# Substitutions in an antibody against a Bacillota cyclophilin-like protein

The target is a cyclophilin-like domain-containing protein from Bacillota: MENNMDESMPEESAAIRMTIENIPVRITWEDNESVTALRELARKEPIQIHMSMYGGFEQVGPIGTSLPRDDAETTTSAGDIVLYSGNQLVVFYGSNSWAYTRLGRITDKTKEDLSELLGNGDVTITIQTD

The starting antibody Fv, with heavy (HC) and light (LC) chains each numbered sequentially, is: VH: QVQLVQSGAEVKKPGSSVKVSCKASGGNISKFFISWVRQAPGQGLEYLGYILAKADDTNYNEKFKGRVTITADKSTSTAYMELSSLRSEDTAVYYCARRPMGTEPGTGALDVWGQGTMVTVSS VL: DVVMTQSPLSLPVTLGQPASISCRSSQSLLFIDGINLLNWFQQRPGQSPRRLIYKASNRDSGVPDRFSGSGSGTDFTLKISRVEAEDVGVYYCMQSLKVPYTFGQGTKLEIK

All structures and outcomes here are predicted by computer, and none has been tested experimentally.

## HC D57L/LC L97I

Does predicted binding go up, down or stay flat with HC D57L/LC L97I? Down, a long way. In the starting design, HC D57 hydrogen-bonds to the backbone of target S95 and forms a salt bridge with target K111, neither of which a leucine side chain can do. LC L97 pairs its backbone with target G55. The mutant cannot be placed reliably, so blaming the lost charge is an inference.

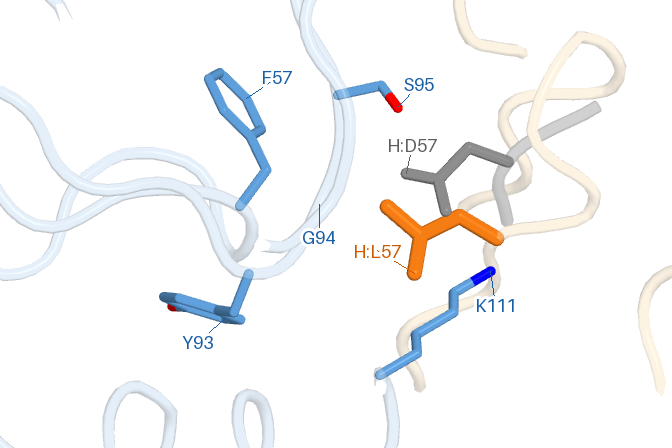
HC D57L is shown near target S95 and K111, with the old side chain gray, the new one orange and target residues blue. Here and below, any dashes link polar atoms that lie close in one sampled model; a bond that most other predictions lack is treated as absent in the text.

## HC Y50S/LC L97F

What is your best estimate: does HC Y50S/LC L97F strengthen, weaken or preserve binding? Weakens it, by this prediction. LC F97 keeps the backbone bond to target G55. Serine, however, seems too short to replace the hydrogen bond from HC Y50 to that glycine, and HC N59 also loses its bond to target G56.

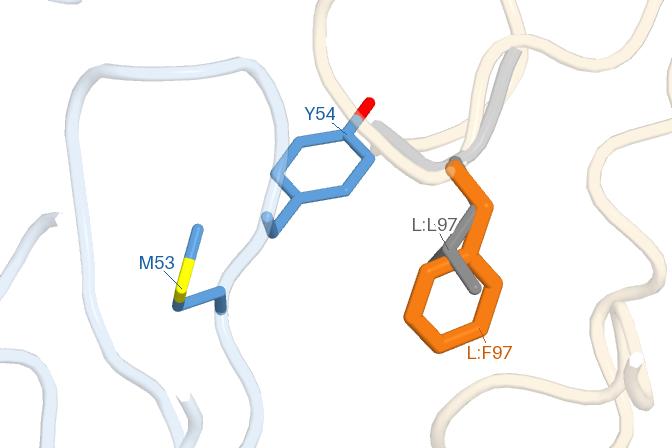
LC L97F is shown with target M53 and Y54.

## HC L52M/HC P105E

Does HC L52M/HC P105E retain, exceed or fall short of the starting design's predicted binding? It far exceeds it and becomes the current lead. HC L52 rested against target S95, whereas the longer, flexible methionine lies along S95, N96 and S97. HC E105 gives up proline's packing against target Y54 and Y84, only grazing the latter.

Nearby, the HC T58 backbone gains a bond to target K111 and HC R99 switches from target N96 to Y54, while bonds to target T75 and S97 disappear. Both substitutions carry forward, and neither can be credited alone.

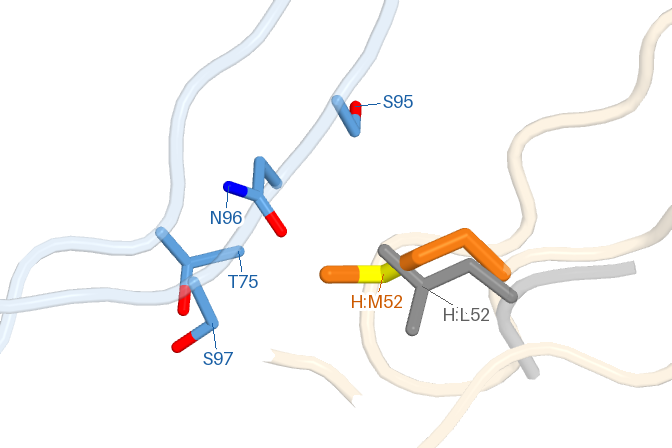
HC L52M is shown with target T75, S95, N96 and S97.

## LC F31V/LC L37F

Would you expect LC F31V/LC L37F to bind more tightly or more loosely than the current lead? Far more loosely, the prediction says. Both original side chains lean on target Y54, and LC F31 also covers target S52, M53 and V60. Shrinking one and enlarging the other may spoil that fit, though no dependable structure emerges to show it.

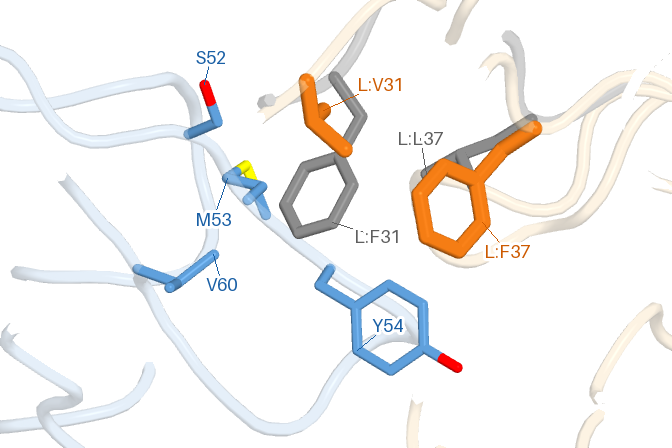
LC F31V/LC L37F is shown with target S52, M53, Y54 and V60.

## HC Y50K/HC E104Y

Tighter or looser binding after HC Y50K/HC E104Y? Much looser, as modelled. HC Y104 replaces a like-charge approach to target E58 with a hydrogen bond, and HC K50 bonds to the backbone of target G55 where the lead's tyrosine reached G56. These plausible contacts do not explain the drop. Losses elsewhere may contribute, including HC F33 against target N96 and HC T58 with target K111.

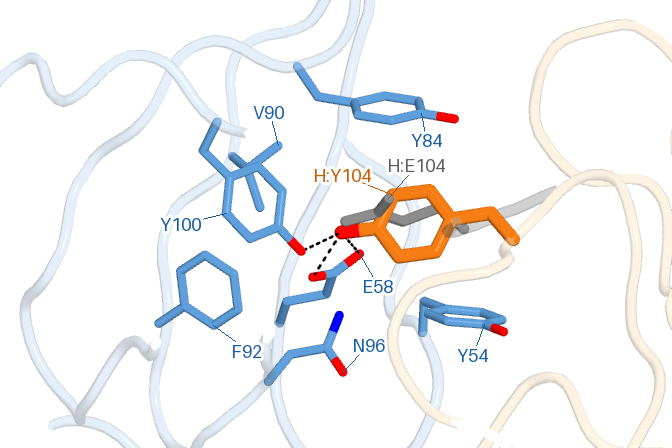
HC E104Y is shown among target Y54, E58, Y84 and Y100.

## HC D57S/HC T103E

Up, down or flat: where does HC D57S/HC T103E take predicted binding? Sharply down. HC S57 only brushes target G94 and S95, without aspartate's hydrogen bond or its salt bridge to target K111. HC E103 loses threonine's packing against target Y84 and scarcely reaches W98. The antibody also shifts, consistent with the loss of an anchor.

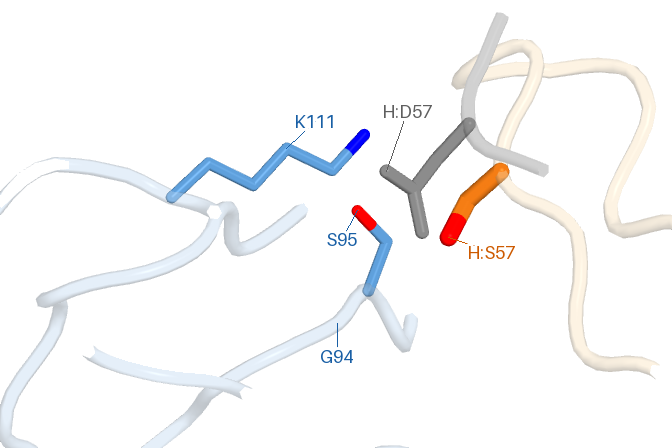
HC D57S is shown with target G94, S95 and K111.

## HC D57G/HC E105I

Would you estimate that HC D57G/HC E105I strengthens, weakens or preserves binding? Greatly weakens it, by this prediction. HC I105 packs against target Y54 and Y84, where glutamate made little contact, but HC G57 has no lasting hold on the target. The added hydrophobic contact apparently cannot make up for losing aspartate's links to target S95 and K111.

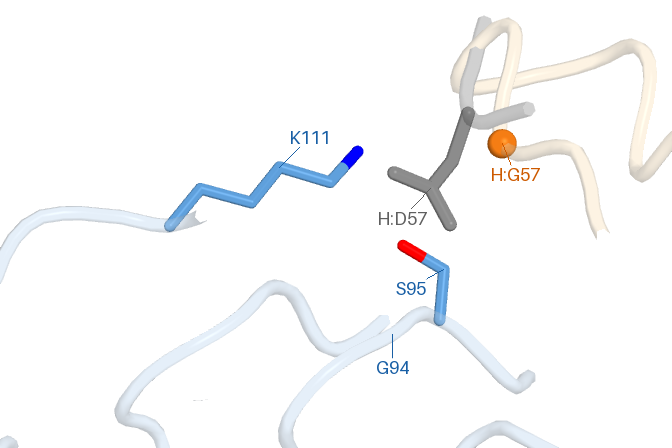
HC D57G is shown with target G94, S95 and K111.

## HC G106L/LC F31E

Does HC G106L/LC F31E match, exceed or fall short of the current lead in predicted binding? It falls far short. HC G106 sits just within reach of target Y54, where leucine might crowd the loop, and LC F31E puts a charge where a ring covered target M53, Y54 and V60. Either could hurt, but the mutant's placement is too uncertain to tell.

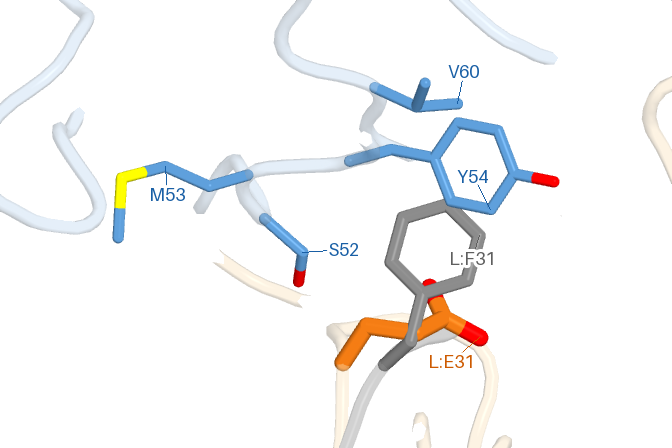
LC F31E, overlaid on the earlier design's pose, is shown with target S52, M53, Y54 and V60.

## HC T103I/LC F31N

Could you say whether HC T103I/LC F31N binds more tightly or more loosely than the current lead? Far more loosely, by prediction, and with no trustworthy bound arrangement. HC T103 had rested against target Y84 and W98. Small, polar asparagine probably cannot replace the broad ring of LC F31, although the HC substitution may contribute too.

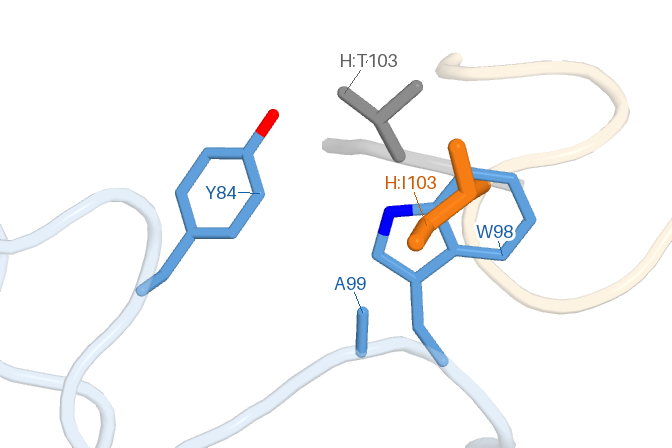
HC T103I, overlaid on the earlier design's pose, is shown with target Y84, W98 and A99.

## LC S96N/LC K98T

Is binding tighter or looser after LC S96N/LC K98T? Tighter, as computed, and this mutant becomes the current lead. The local contacts do not explain why: LC N96 keeps the backbone bond to target G55, and LC T98 still lies against target M53. Farther away, HC E105 settles against target Y84 and bonds to it through its own backbone, despite nearing the like-charged target E58. HC T103 and HC E104 stop packing against that tyrosine.

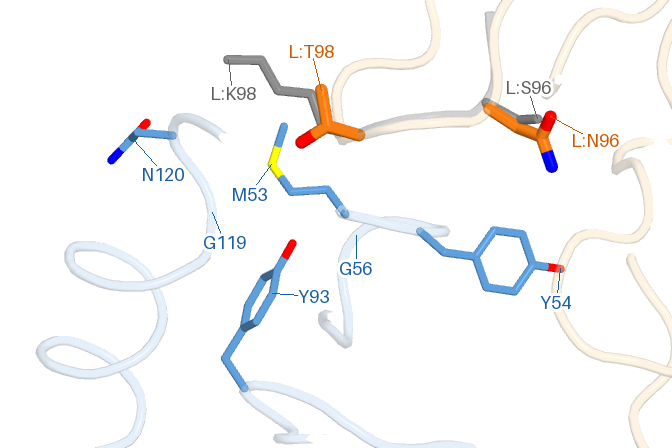
LC S96N/LC K98T is shown near target M53, Y54 and G56.

## HC D57S/LC L30K

With HC D57S/LC L30K, is predicted binding up, down or flat? Far down. LC L30 only skims target S52, while HC D57 holds target G94, S95 and K111. The mutant yields no reliable complex, but the earlier aspartate replacements make the missing carboxylate the likelier cause.

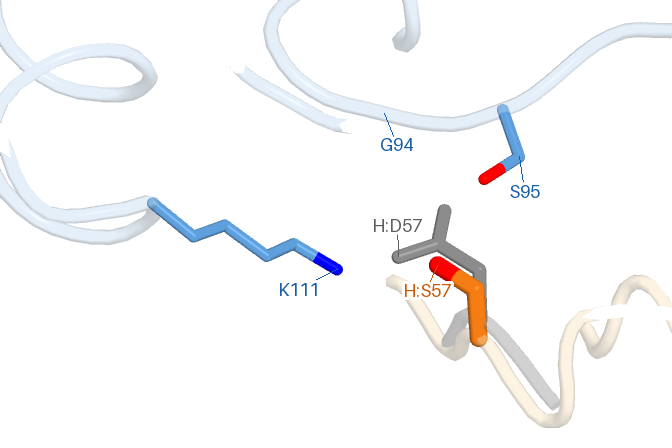
HC D57S, overlaid on the earlier design's pose, is shown with target G94, S95 and K111.

## HC A55T/LC V99Y

By your estimate, does HC A55T/LC V99Y strengthen, weaken or preserve binding? Weakens it greatly, in the model. Two marginal positions gain contact: HC T55 hydrogen-bonds to target S95, and LC Y99 presses against target G56. Yet the antibody shifts, losing other contacts with target Y84, N96 and K111. The added bulk may push the wider interface out of register.

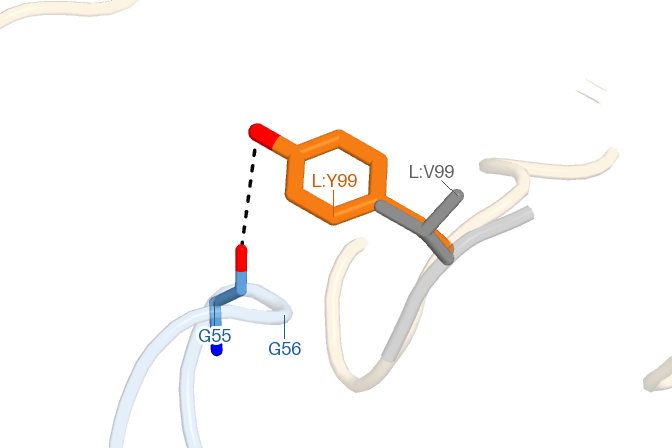
LC V99Y is shown with target G55 and G56.

## HC T103S/LC I32V

Does HC T103S/LC I32V retain, exceed or fall short of the current lead's predicted binding? It roughly retains it, and the lead is unchanged. HC S103 grazes target W98 as threonine did. LC V32 keeps target V60 and Q88 but loses Y84, while LC D33 gains a hydrogen bond to target Q88. These small trims seem tolerated.

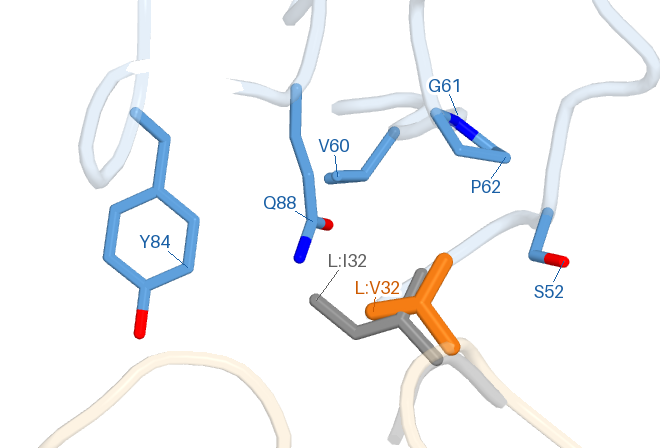
LC I32V is shown near target V60, Y84 and Q88.

## HC R99G/LC F31H

Would you say HC R99G/LC F31H binds more tightly or more loosely than the current lead? More loosely, according to the prediction. Glycine removes the hydrogen bonds from HC R99 to target Y54 and N96. LC H31 still packs against target S52 and Y54 and bonds to the M53 backbone, but loses V60. Its flat ring may preserve part of phenylalanine's role.

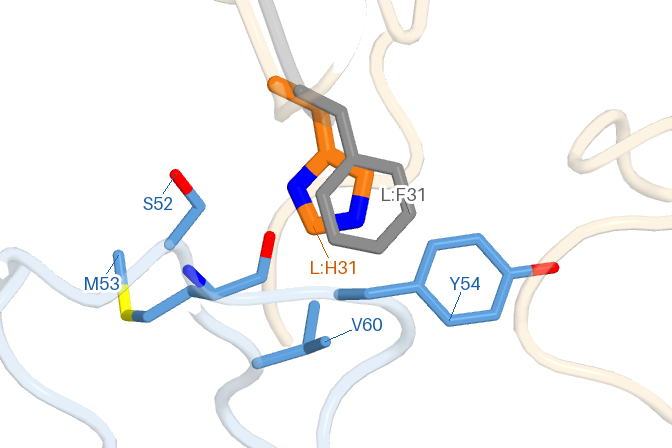
LC F31H is shown with target S52, M53, Y54 and V60.

## HC E105P/LC N96S

Tighter or looser after HC E105P/LC N96S, which restores two starting residues? Looser, as predicted. HC P105 meets target Y54 but gives up glutamate's packing and hydrogen bonds with target Y84 and Y100. LC S96 loses the backbone bond to target G55. Serine made that bond in an earlier lead, so its behavior appears to depend on the surrounding loops.

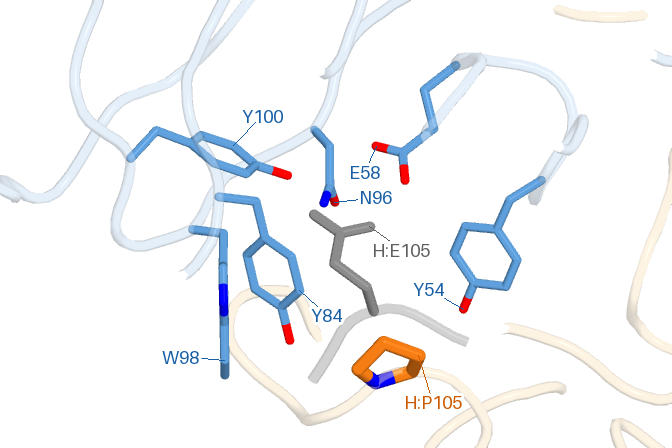
HC E105P is shown among target Y54, E58, Y84 and Y100.

## HC G102H/HC E105N

Does HC G102H/HC E105N send predicted binding up or down, or leave it flat? Down. HC H102 trades glycine's backbone bond with target S97 for packing against W98. HC N105 removes the like-charge pairing with target E58, but also loses the bonds to target Y84 and Y100. The lost bonds may outweigh any relief from repulsion.

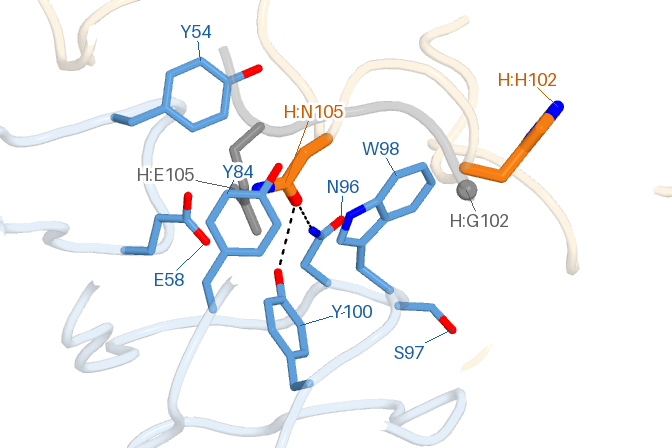
HC G102H/HC E105N is shown near target E58, Y84, S97, W98 and Y100.

## HC T58N/LC Y101S

What would you estimate for HC T58N/LC Y101S: stronger, weaker or preserved binding? Much weaker, by this prediction. HC N58 keeps its backbone bond to target K111, whereas LC S101 loses tyrosine's packing and hydrogen bond at target G55. That points to the missing tyrosine, though the substitutions are not tested separately.

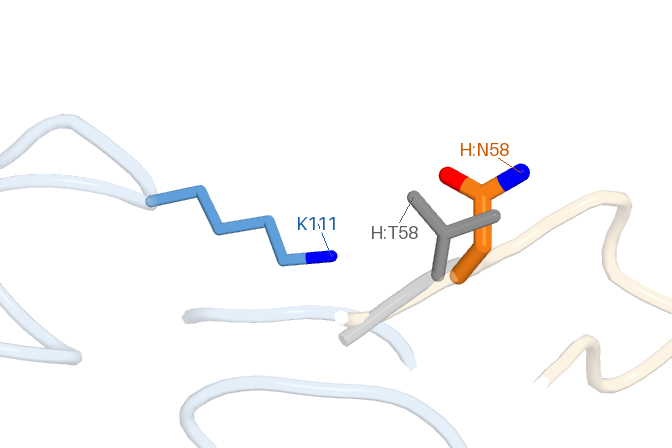
HC T58N is shown with target K111.

## What this target wants

The best design combines HC L52M/HC P105E/LC S96N/LC K98T and is predicted to bind far better than the start: VH: QVQLVQSGAEVKKPGSSVKVSCKASGGNISKFFISWVRQAPGQGLEYLGYIMAKADDTNYNEKFKGRVTITADKSTSTAYMELSSLRSEDTAVYYCARRPMGTEEGTGALDVWGQGTMVTVSS VL: DVVMTQSPLSLPVTLGQPASISCRSSQSLLFIDGINLLNWFQQRPGQSPRRLIYKASNRDSGVPDRFSGSGSGTDFTLKISRVEAEDVGVYYCMQNLTVPYTFGQGTKLEIK

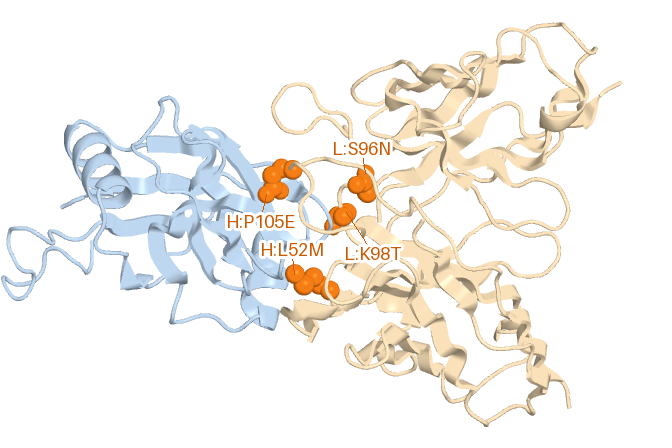
The final complex is shown with the target pale blue, the binder pale orange and side chains that differ from the start as orange spheres.

Since substitutions always come in pairs, preferences at single positions are inferences. Around target S95 and K111, the predictions favor aspartate at HC 57, which supplies both a hydrogen bond and a salt bridge. Every mutant lacking it fares far worse. Beside it, the favored design lays flexible HC M52 along target S95 and N96.

Along target S52 to G56, the predictions favor aromatic cover and bonds to the exposed backbone. That means phenylalanine at LC 31, tyrosines at HC 50 and LC 101, and backbone pairing from LC N96 and LC L97, with LC T98 against target M53. They also favor long polar side chains in the third HC binding loop, where HC R99 reaches target Y54 and N96, and HC E105 reaches target Y84 and Y100.

Small trims at HC 103 and LC 32 appear acceptable. The predictions argue against removing the HC 57 charge, swapping the interface's aromatic rings for small or charged side chains, or adding bulk at HC 55 and LC 99 together, even when doing so creates new contacts.